# Reshaping a minibinder for ribosomal protein uL22

A tyrosine projects from one helix of the target, offering a broad aromatic ring for a partner to lean against. Near it lie a leucine, an isoleucine and a proline, with charged side chains on either flank. This surface belongs to large ribosomal subunit protein uL22 from Verrucomicrobiae, and the binder is a helical protein of 70 residues. All structures here are modelled, and whether a change helps or hurts binding comes from computation, with no measurement to confirm it.

Target sequence: MEVQAVTKNVRIAPRKAREVMRQISGLPVEEAQALLQYIPRKAARLIFKTLKSAVANAEDQARVGNLNLNTAKLRVSRAEIGAGIAIKRMRTRARGAASVIKKRTSHISIVVSDDANSSREPQSKSKSTSKSKSAAKAKAKAKA

Starting binder: DPEAFAAILNEEDKDYMMHRMLREHRRLRREARRQGGMSIAEMKRKLEDFWLPLRPEVEPRMARRRHHHQ

The two are predicted to dock like this:
Amino acid sequence: MEVQAVTKNVRIAPRKAREVMRQISGLPVEEAQALLQYIPRKAARLIFKTLKSAVANAEDQARVGNLNLNTAKLRVSRAEIGAGIAIKRMRTRARGAASVIKKRTSHISIVVSDDANSSREPQSKSKSTSKSKSAAKAKAKAKA
Amino acid sequence: DPEAFAAILNEEDKDYMMHRMLREHRRLRREARRQGGMSIAEMKRKLEDFWLPLRPEVEPRMARRRHHHQ
Repeated sequence: MEVQAVTKNVRIAPRKAREVMRQISGLPVEEAQALLQYIPRKAARLIFKTLKSAVANAEDQARVGNLNLNTAKLRVSRAEIGAGIAIKRMRTRARGAASVIKKRTSHISIVVSDDANSSREPQSKSKSTSKSKSAAKAKAKAKA
Repeated sequence: DPEAFAAILNEEDKDYMMHRMLREHRRLRREARRQGGMSIAEMKRKLEDFWLPLRPEVEPRMARRRHHHQ
């Protein structure tokens, strides 16, 4: 089971967000949440919120599918920062000279996975044999 | 309360504490590999034990910058 959460156009420079994101990539979700609480940066707060949303989404999908999800087995399988929209701001302070400041934004993308459960797709074994034959023919005939 | 403490820090002090906490976390992960693993509860406890004495190091620096100037 893989579940994604994305938060777009957060007011954090991508460089600063990547520095924090690197530290949590591949960690168990509980460890990542604990580490983020001790990082005194806006990026850590926003990443924590997105991670919490990804966990909530996983719980919701498990509820809809009547699956038992163990949150302790979730890991951060992907943690990516994308460049968002740059916002221009004018800064006119006591010096009287106007300057333009670009404020960068980021997209926070977090994927959590319960990869320890390899038996979650036992029916896929028989599906994969028949699917490879059908996919070859369907490619030639697909008219969308 | 890490969030409340973070709110009173300057950007320089925030950067200092971030690098210290990240470095310690990296050390704990290395230790976990050598020992064949570490529970999440133990990891949380060791991070907190490192963070607590870091607070007074920053607080005296802030007080010294503000007290009894000429």

The tyrosine is target Tyr38, and all three binder helices reach it. Helix 2 also runs along the target from Arg41 to Leu27 and Glu31, while helix 3 covers target Glu30 and Ala34. Every mutation below is in the binder. Each mutant is made from, and compared with, the best design so far, called the reference.

## K44R and E48K

In helix 3, Lys44 rests on target Ala34, and Glu48 grazes target Tyr38. The double mutant outperforms the starting design in silico and becomes the reference. Arg44 only brushes target Glu30 and Ala34, and Lys48 stays at the fringe of Tyr38. Added positive charge may suit the nearby target glutamates, but the contacts offer no clear explanation.

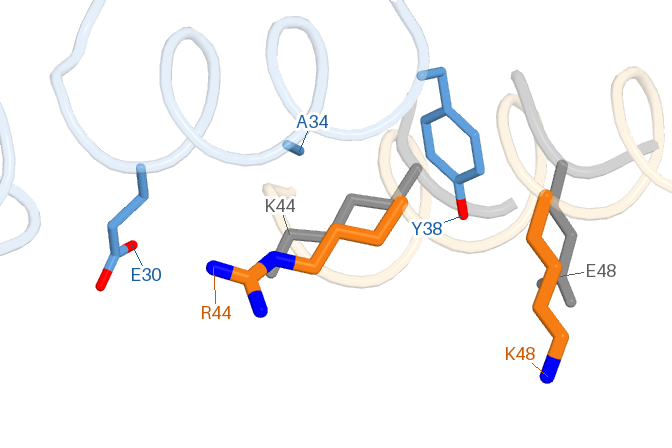
K44R and E48K near target Glu30, Ala34 and Tyr38, with old side chains gray, new ones orange and target residues blue. These views use one predicted model apiece and draw its polar contacts as dashes; the text goes by what most predictions agree on, which may be fewer bonds.

## K14L and L47D

Lys14 of helix 2 lies against target Pro40, and Leu47 of helix 3 sits on target Ala34 and Tyr38. With both replaced, predicted affinity falls sharply, and the model cannot place the binder reliably. Burying an aspartate against nonpolar groups is usually costly, which makes L47D a plausible cause, although K14L may contribute too.

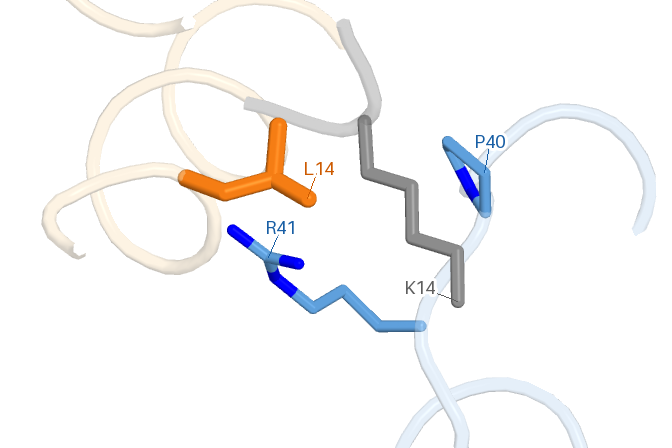
K14L beside target Pro40 and Arg41, with the mutant superimposed on the earlier design's pose.

## E11A and L22F

Both positions belong to helix 2. Glu11 forms a salt bridge with target Arg41, and Leu22 nestles among target Gln23, Leu35 and Ile39. The mutant ranks about level with the reference, which is kept. Ala11 makes no lasting contact, while Phe22 retains the leucine's partners and adds target Val20. Either the two changes cancel or neither matters much.

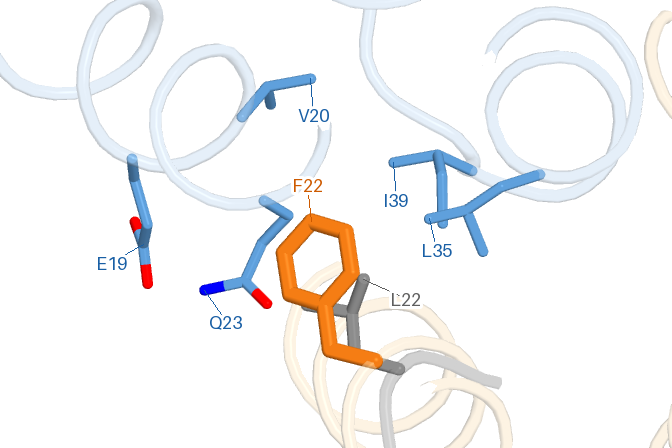
L22F among target Glu19, Val20, Gln23, Leu35 and Ile39.

## R26N and W51M

Arg26 in helix 2 hydrogen-bonds to target Gln23, and Trp51 in helix 3 presses on target Tyr38. This mutant is expected to be a much weaker binder, and its position on the target is uncertain. Asparagine may be too short for the hydrogen bond, and methionine lacks a flat ring to set against the tyrosine. Either loss could be responsible.

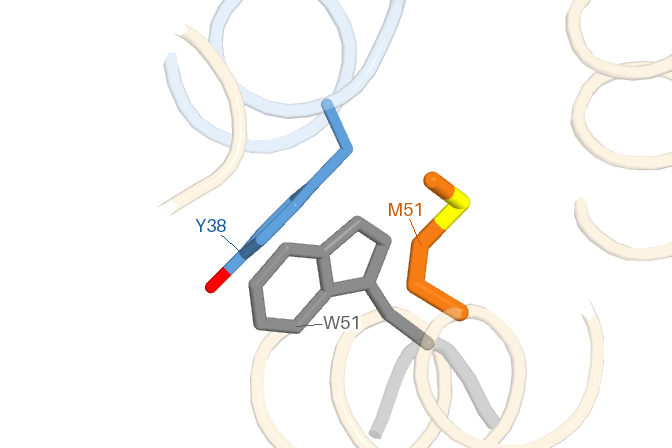
W51M next to target Tyr38.

## L22F

Here Leu22, which contacts target Gln23, Leu35 and Ile39, is replaced alone. Predicted affinity is essentially unchanged, and the reference stands. Phe22 gains target Val20 but gives up Leu35, which binder Leu47 now reaches. The position seems to accept either hydrophobic side chain. Since adding E11A gave a similar result, the Glu11 salt bridge also appears dispensable.

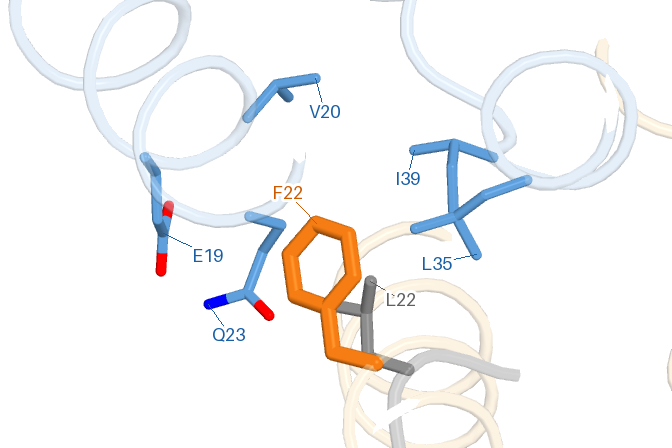
L22F with target Glu19, Val20, Gln23, Leu35 and Ile39 around it.

## E11I and M21L

These helix 2 mutations replace Glu11, paired with target Arg41, and Met21, which leans on target Tyr38. The predicted effect is strongly negative. Ile11 has no steady partner. Leu21 touches more of the target, spanning Leu35, Tyr38 and Ile39, yet binder Pro2 and Ala6 lose their hold on target Tyr38 and Pro40. Because alanine was tolerated at position 11, the lost salt bridge is an unlikely explanation by itself. The branched leucine may shift the packing at the expense of helix 1.

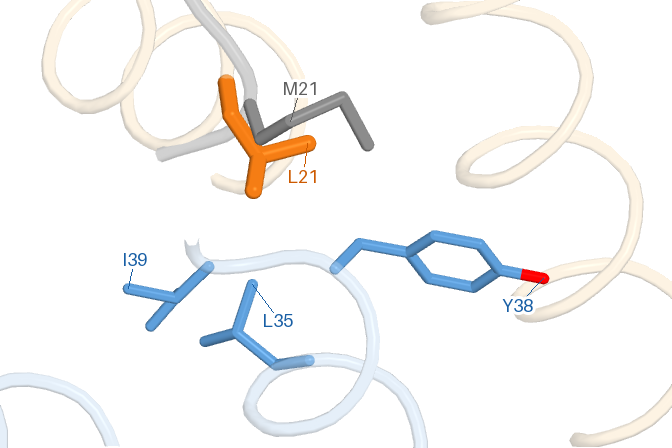
M21L beside target Leu35, Tyr38 and Ile39.

## E3D and M21F

Glu3 in helix 1 lies along target Arg45 and forms a salt bridge with it, while Met21 contacts target Tyr38. The mutant ranks worse. The shorter Asp3 keeps the salt bridge but loses the packing, and Phe21 still meets the tyrosine. A flexible methionine may fit here better than a rigid ring, though the two mutations cannot be judged separately.

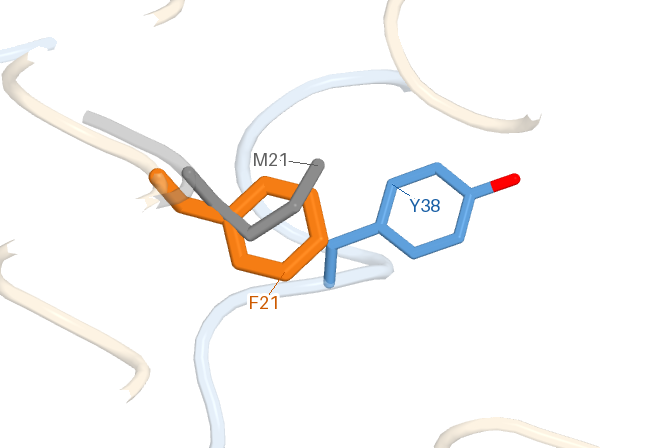
M21F against target Tyr38.

## E11Q and R29W

Glu11 pairs with target Arg41. Farther along helix 2, Arg29 lies over target Leu27 and forms a salt bridge with target Glu31. Changing both yields a mutant that underperforms badly in silico. Gln11 hardly reaches Arg41, and Trp29 keeps only the Leu27 contact. Given the earlier tolerance at position 11, the loss of Arg29 is the likelier cause: arginine supplies both a nonpolar stem and a charged tip, and tryptophan cannot replace the charge.

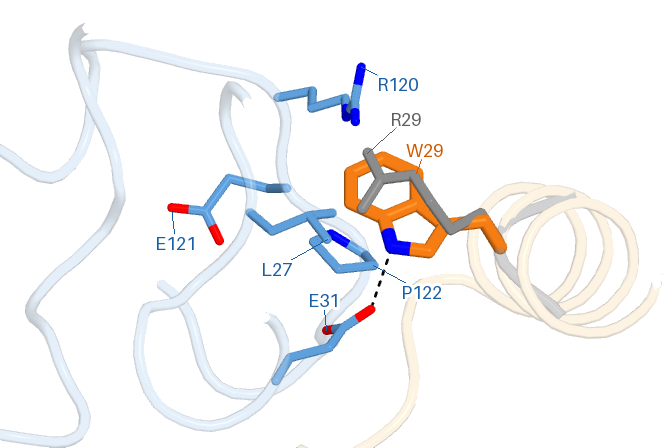
R29W near target Leu27, Glu31 and Arg120 to Pro122, with the old binder superimposed on the new pose.

## D15E

Asp15 in helix 2 makes another salt bridge with target Arg41. Lengthening it by one methylene group has a neutral predicted effect, so the mutation is not kept. Glu15 only skims the arginine, while binder Met18 picks up target Pro40. The exact geometry of this charge pair seems to matter little.

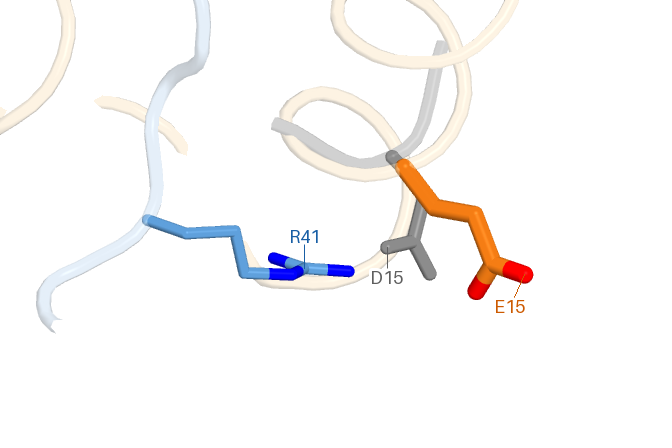
D15E next to target Arg41.

## A6F and W51Y

Ala6 in helix 1 touches only target Pro40, and Trp51 contacts target Tyr38. Predicted affinity rises, and this mutant becomes the reference. Phe6 spreads across target Tyr38, Ile39 and Pro40, Tyr51 keeps a ring against Tyr38, and binder Met18 gains Pro40. Phenylalanine probably covers nonpolar surface that alanine left open, although W51Y may share in the gain.

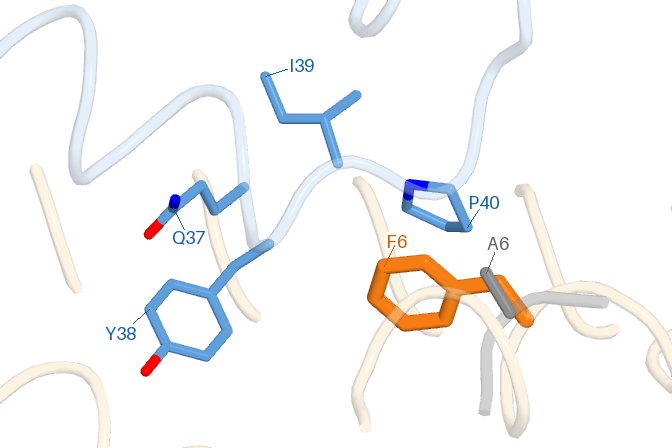
A6F beside target Gln37, Tyr38, Ile39 and Pro40.

## H25W and Y51F

His25 in helix 2 sits on target Leu27 and Leu35 and hydrogen-bonds to target Glu31. Tyr51 leans on target Tyr38. The mutant is expected to be a weaker binder. Trp25 touches all three of the histidine's partners but loses the hydrogen bond, and Phe51 keeps its contact without the hydroxyl group. Extra bulk may be poor compensation for a polar bond, though either mutation could account for the decline.

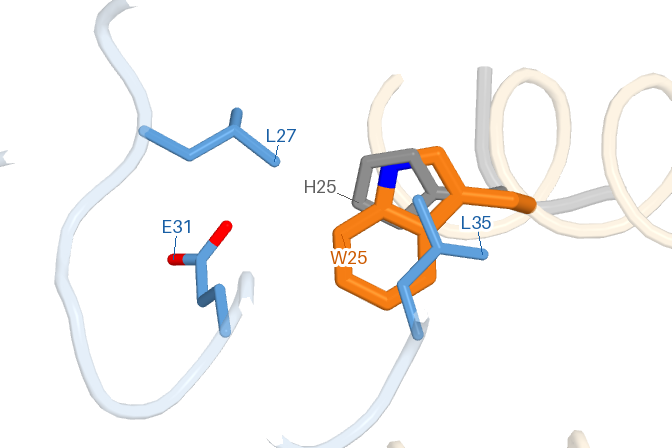
H25W among target Leu27, Glu31 and Leu35.

## M18K and R44V

Met18 in helix 2 covers target Ile39, Pro40 and Arg41, whereas Arg44 just brushes target Glu30 and Ala34. The mutant ranks far worse. Lys18 retains Ile39 and Pro40 but loses Arg41, and Val44 settles onto Glu30 and Ala34. A positive charge on a nonpolar patch, close to an arginine, is probably unfavorable. Removing the charge near Glu30 may add to the cost.

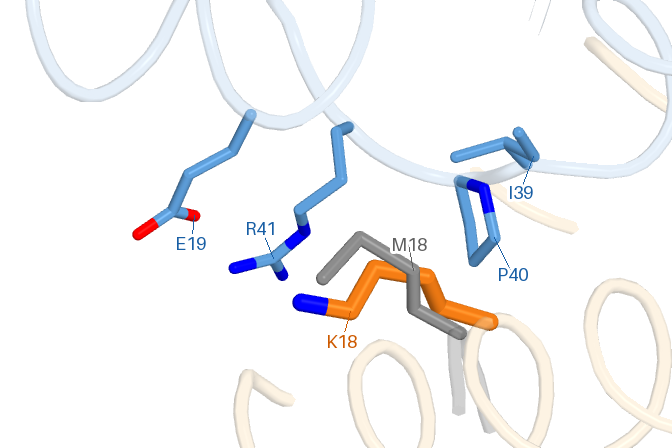
M18K near target Glu19, Ile39, Pro40 and Arg41.

## E24F

Glu24 in helix 2 has no persistent contact with the target. With phenylalanine in its place, the design performs much like the reference in silico, and the reference is retained. Phe24 finds no partner either, though binder Glu3 now lies against target Arg45. A hydrophobic ring presumably adds little where it has no target surface to cover.

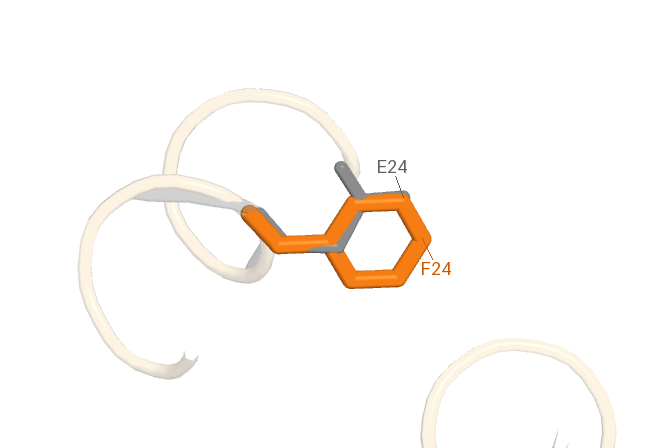
E24F, with no target residue close enough to be drawn.

## K14M and R29F

Lys14 rests on target Pro40. Arg29 engages target Leu27 and Glu31 but also sits near the like charge of target Arg75. When both become hydrophobic, predicted affinity drops steeply and no dependable binding arrangement emerges. Phenylalanine would remove the possible repulsion, but also the salt bridge. Both positions have appeared in earlier poor mutants, so the loss cannot be assigned to one.

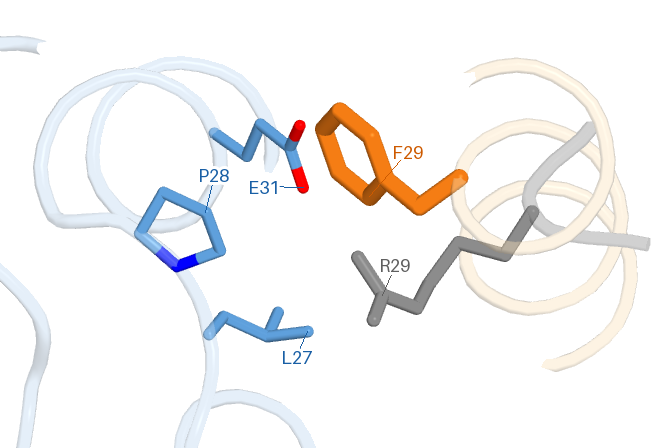
R29F near target Leu27, Pro28 and Glu31.

## P56E

Pro56 lies in helix 3 and makes no steady contact with the target. The predicted effect of glutamate here is positive, and the mutant becomes the reference. Glu56 also stays clear of the target. Elsewhere, binder Glu3 packs against target Arg45 and binder Arg29 is no longer close to target Arg75, but each shift has occurred before without a gain. The benefit may be indirect: proline lacks the backbone NH that helical hydrogen bonding needs, so replacing it could steady helix 3.

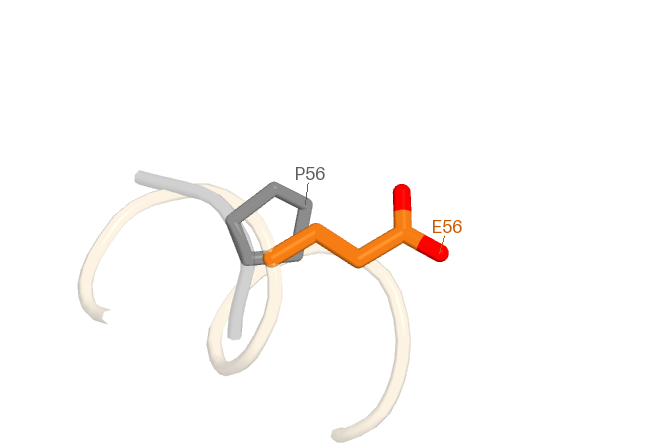
P56E, with no target residue within drawing range.

## R29V and Y51L

Arg29 bridges target Leu27 and Glu31, and Tyr51 contacts target Tyr38. The double mutant underperforms in silico by a wide margin. Val29 loses Leu27 and scarcely reaches Glu31. Leu51 still touches the tyrosine, but binder Glu3 parts from target Arg45 and binder Leu47 from target Ala34. All three mutants lacking Arg29 rank far worse, which suggests that its charge and reach matter, although each carries a second mutation.

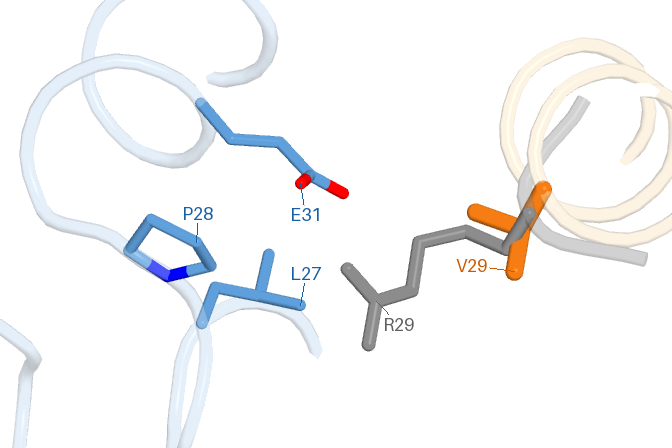
R29V beside target Leu27, Pro28 and Glu31.

## F6Q and Y51V

Phe6 spans target Tyr38, Ile39 and Pro40, and Tyr51 meets Tyr38 from helix 3. Replacing both rings gives a design expected to be a far weaker binder. Gln6 keeps only Pro40, while Val51 still contacts the tyrosine. In helix 1, Pro2 and Glu3 also lose their target partners, and a regained salt bridge between binder Glu11 and target Arg41 does not compensate. Smaller side chains probably enclose Tyr38 less well.

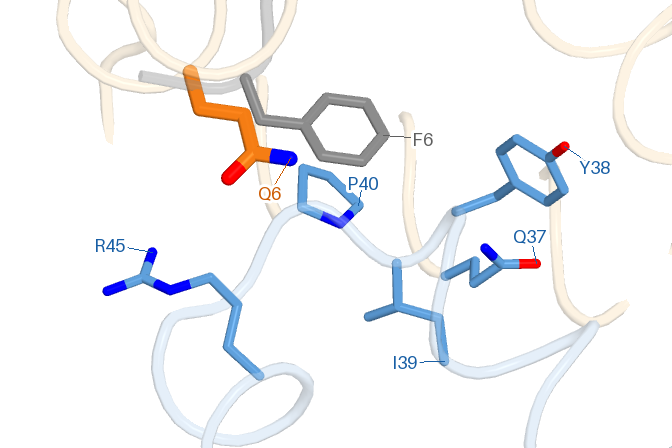
F6Q near target Gln37 to Pro40 and Arg45.

## K14Y

Lys14, lying against target Pro40, is now changed alone. The predicted effect is large and negative. Tyr14 still touches the proline, and binder His19 gains a hydrogen bond to target Glu19, but binder Glu3 loses target Arg45 and binder Leu22 loses target Leu35. Leucine and methionine at position 14 also appeared in much poorer mutants, so bulk alone is an unlikely explanation. Lysine's slender stem and charged, water-facing tip may suit this edge of the interface.

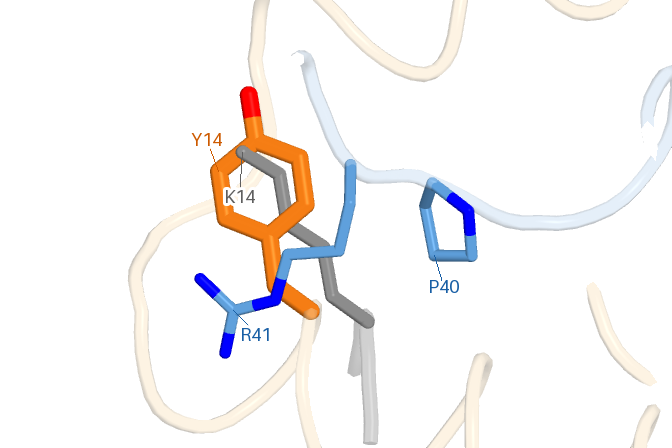
K14Y beside target Pro40 and Arg41.

## P2Q and F6L

In helix 1, Pro2 rests on target Tyr38, and Phe6 covers target Tyr38, Ile39 and Pro40. The mutant ranks worse. Gln2 merely grazes target Gln37, Leu6 holds only Pro40, and binder Lys14 loses its contact with that proline. Neither new side chain packs against Tyr38, which likely explains the decline. Like alanine and glutamine, leucine at position 6 falls short of the surface that phenylalanine covers.

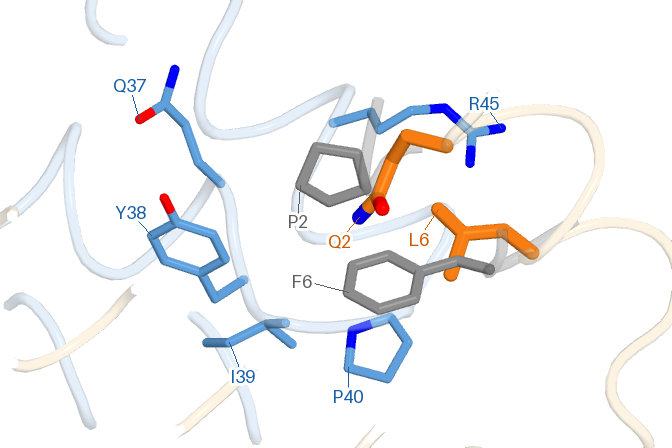
F6L and P2Q near target Gln37 to Pro40 and Arg45.

## The final design and its site

The best design overall is the P56E mutant, which also carries K44R, E48K, A6F and W51Y. It ranks far better than the starting binder, and its interface is predicted with confidence.

Final binder: DPEAFFAILNEEDKDYMMHRMLREHRRLRREARRQGGMSIAEMRRKLKDFYLPLREEVEPRMARRRHHHQ

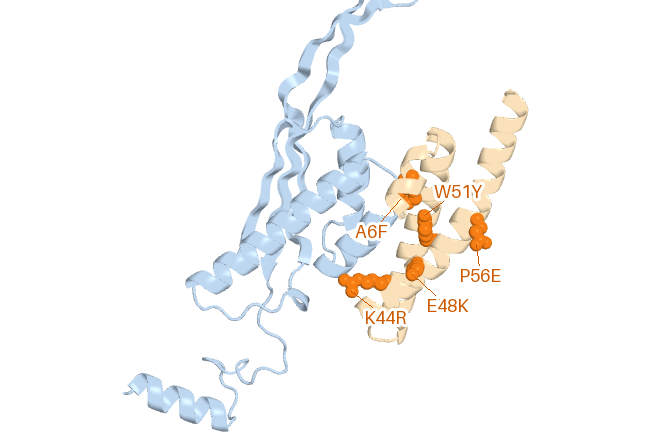
The final complex, with the target pale blue, the binder pale orange and side chains that differ from the start as orange spheres.

The predictions favor a nonpolar enclosure around target Tyr38, Ile39 and Pro40, built from binder Pro2, Phe6, Met18, Met21, Leu47 and Tyr51. Aromatic rings appear best at positions 6 and 51, flexible methionines at 18 and 21, and a hydrophobic residue at 47. Position 22, beside target Gln23 and Ile39, accepts leucine or phenylalanine.

At the rim, they favor side chains that combine packing with polarity: His25 and Arg29 over target Leu27 and Glu31, Glu3 along target Arg45, and Lys14 on target Pro40. The salt bridges to target Arg41 look more forgiving. In helix 3, the Arg44 and Lys48 pair is preferred, as is glutamate over proline at position 56.

The changes to avoid, according to these predictions, are charges at positions 18 and 47, nonaromatic replacements at 6 and 51, and hydrophobic replacements for Lys14 or Arg29. Most of these warnings rest on double mutants, and only the sensitivity of Lys14 is shown by a single mutation.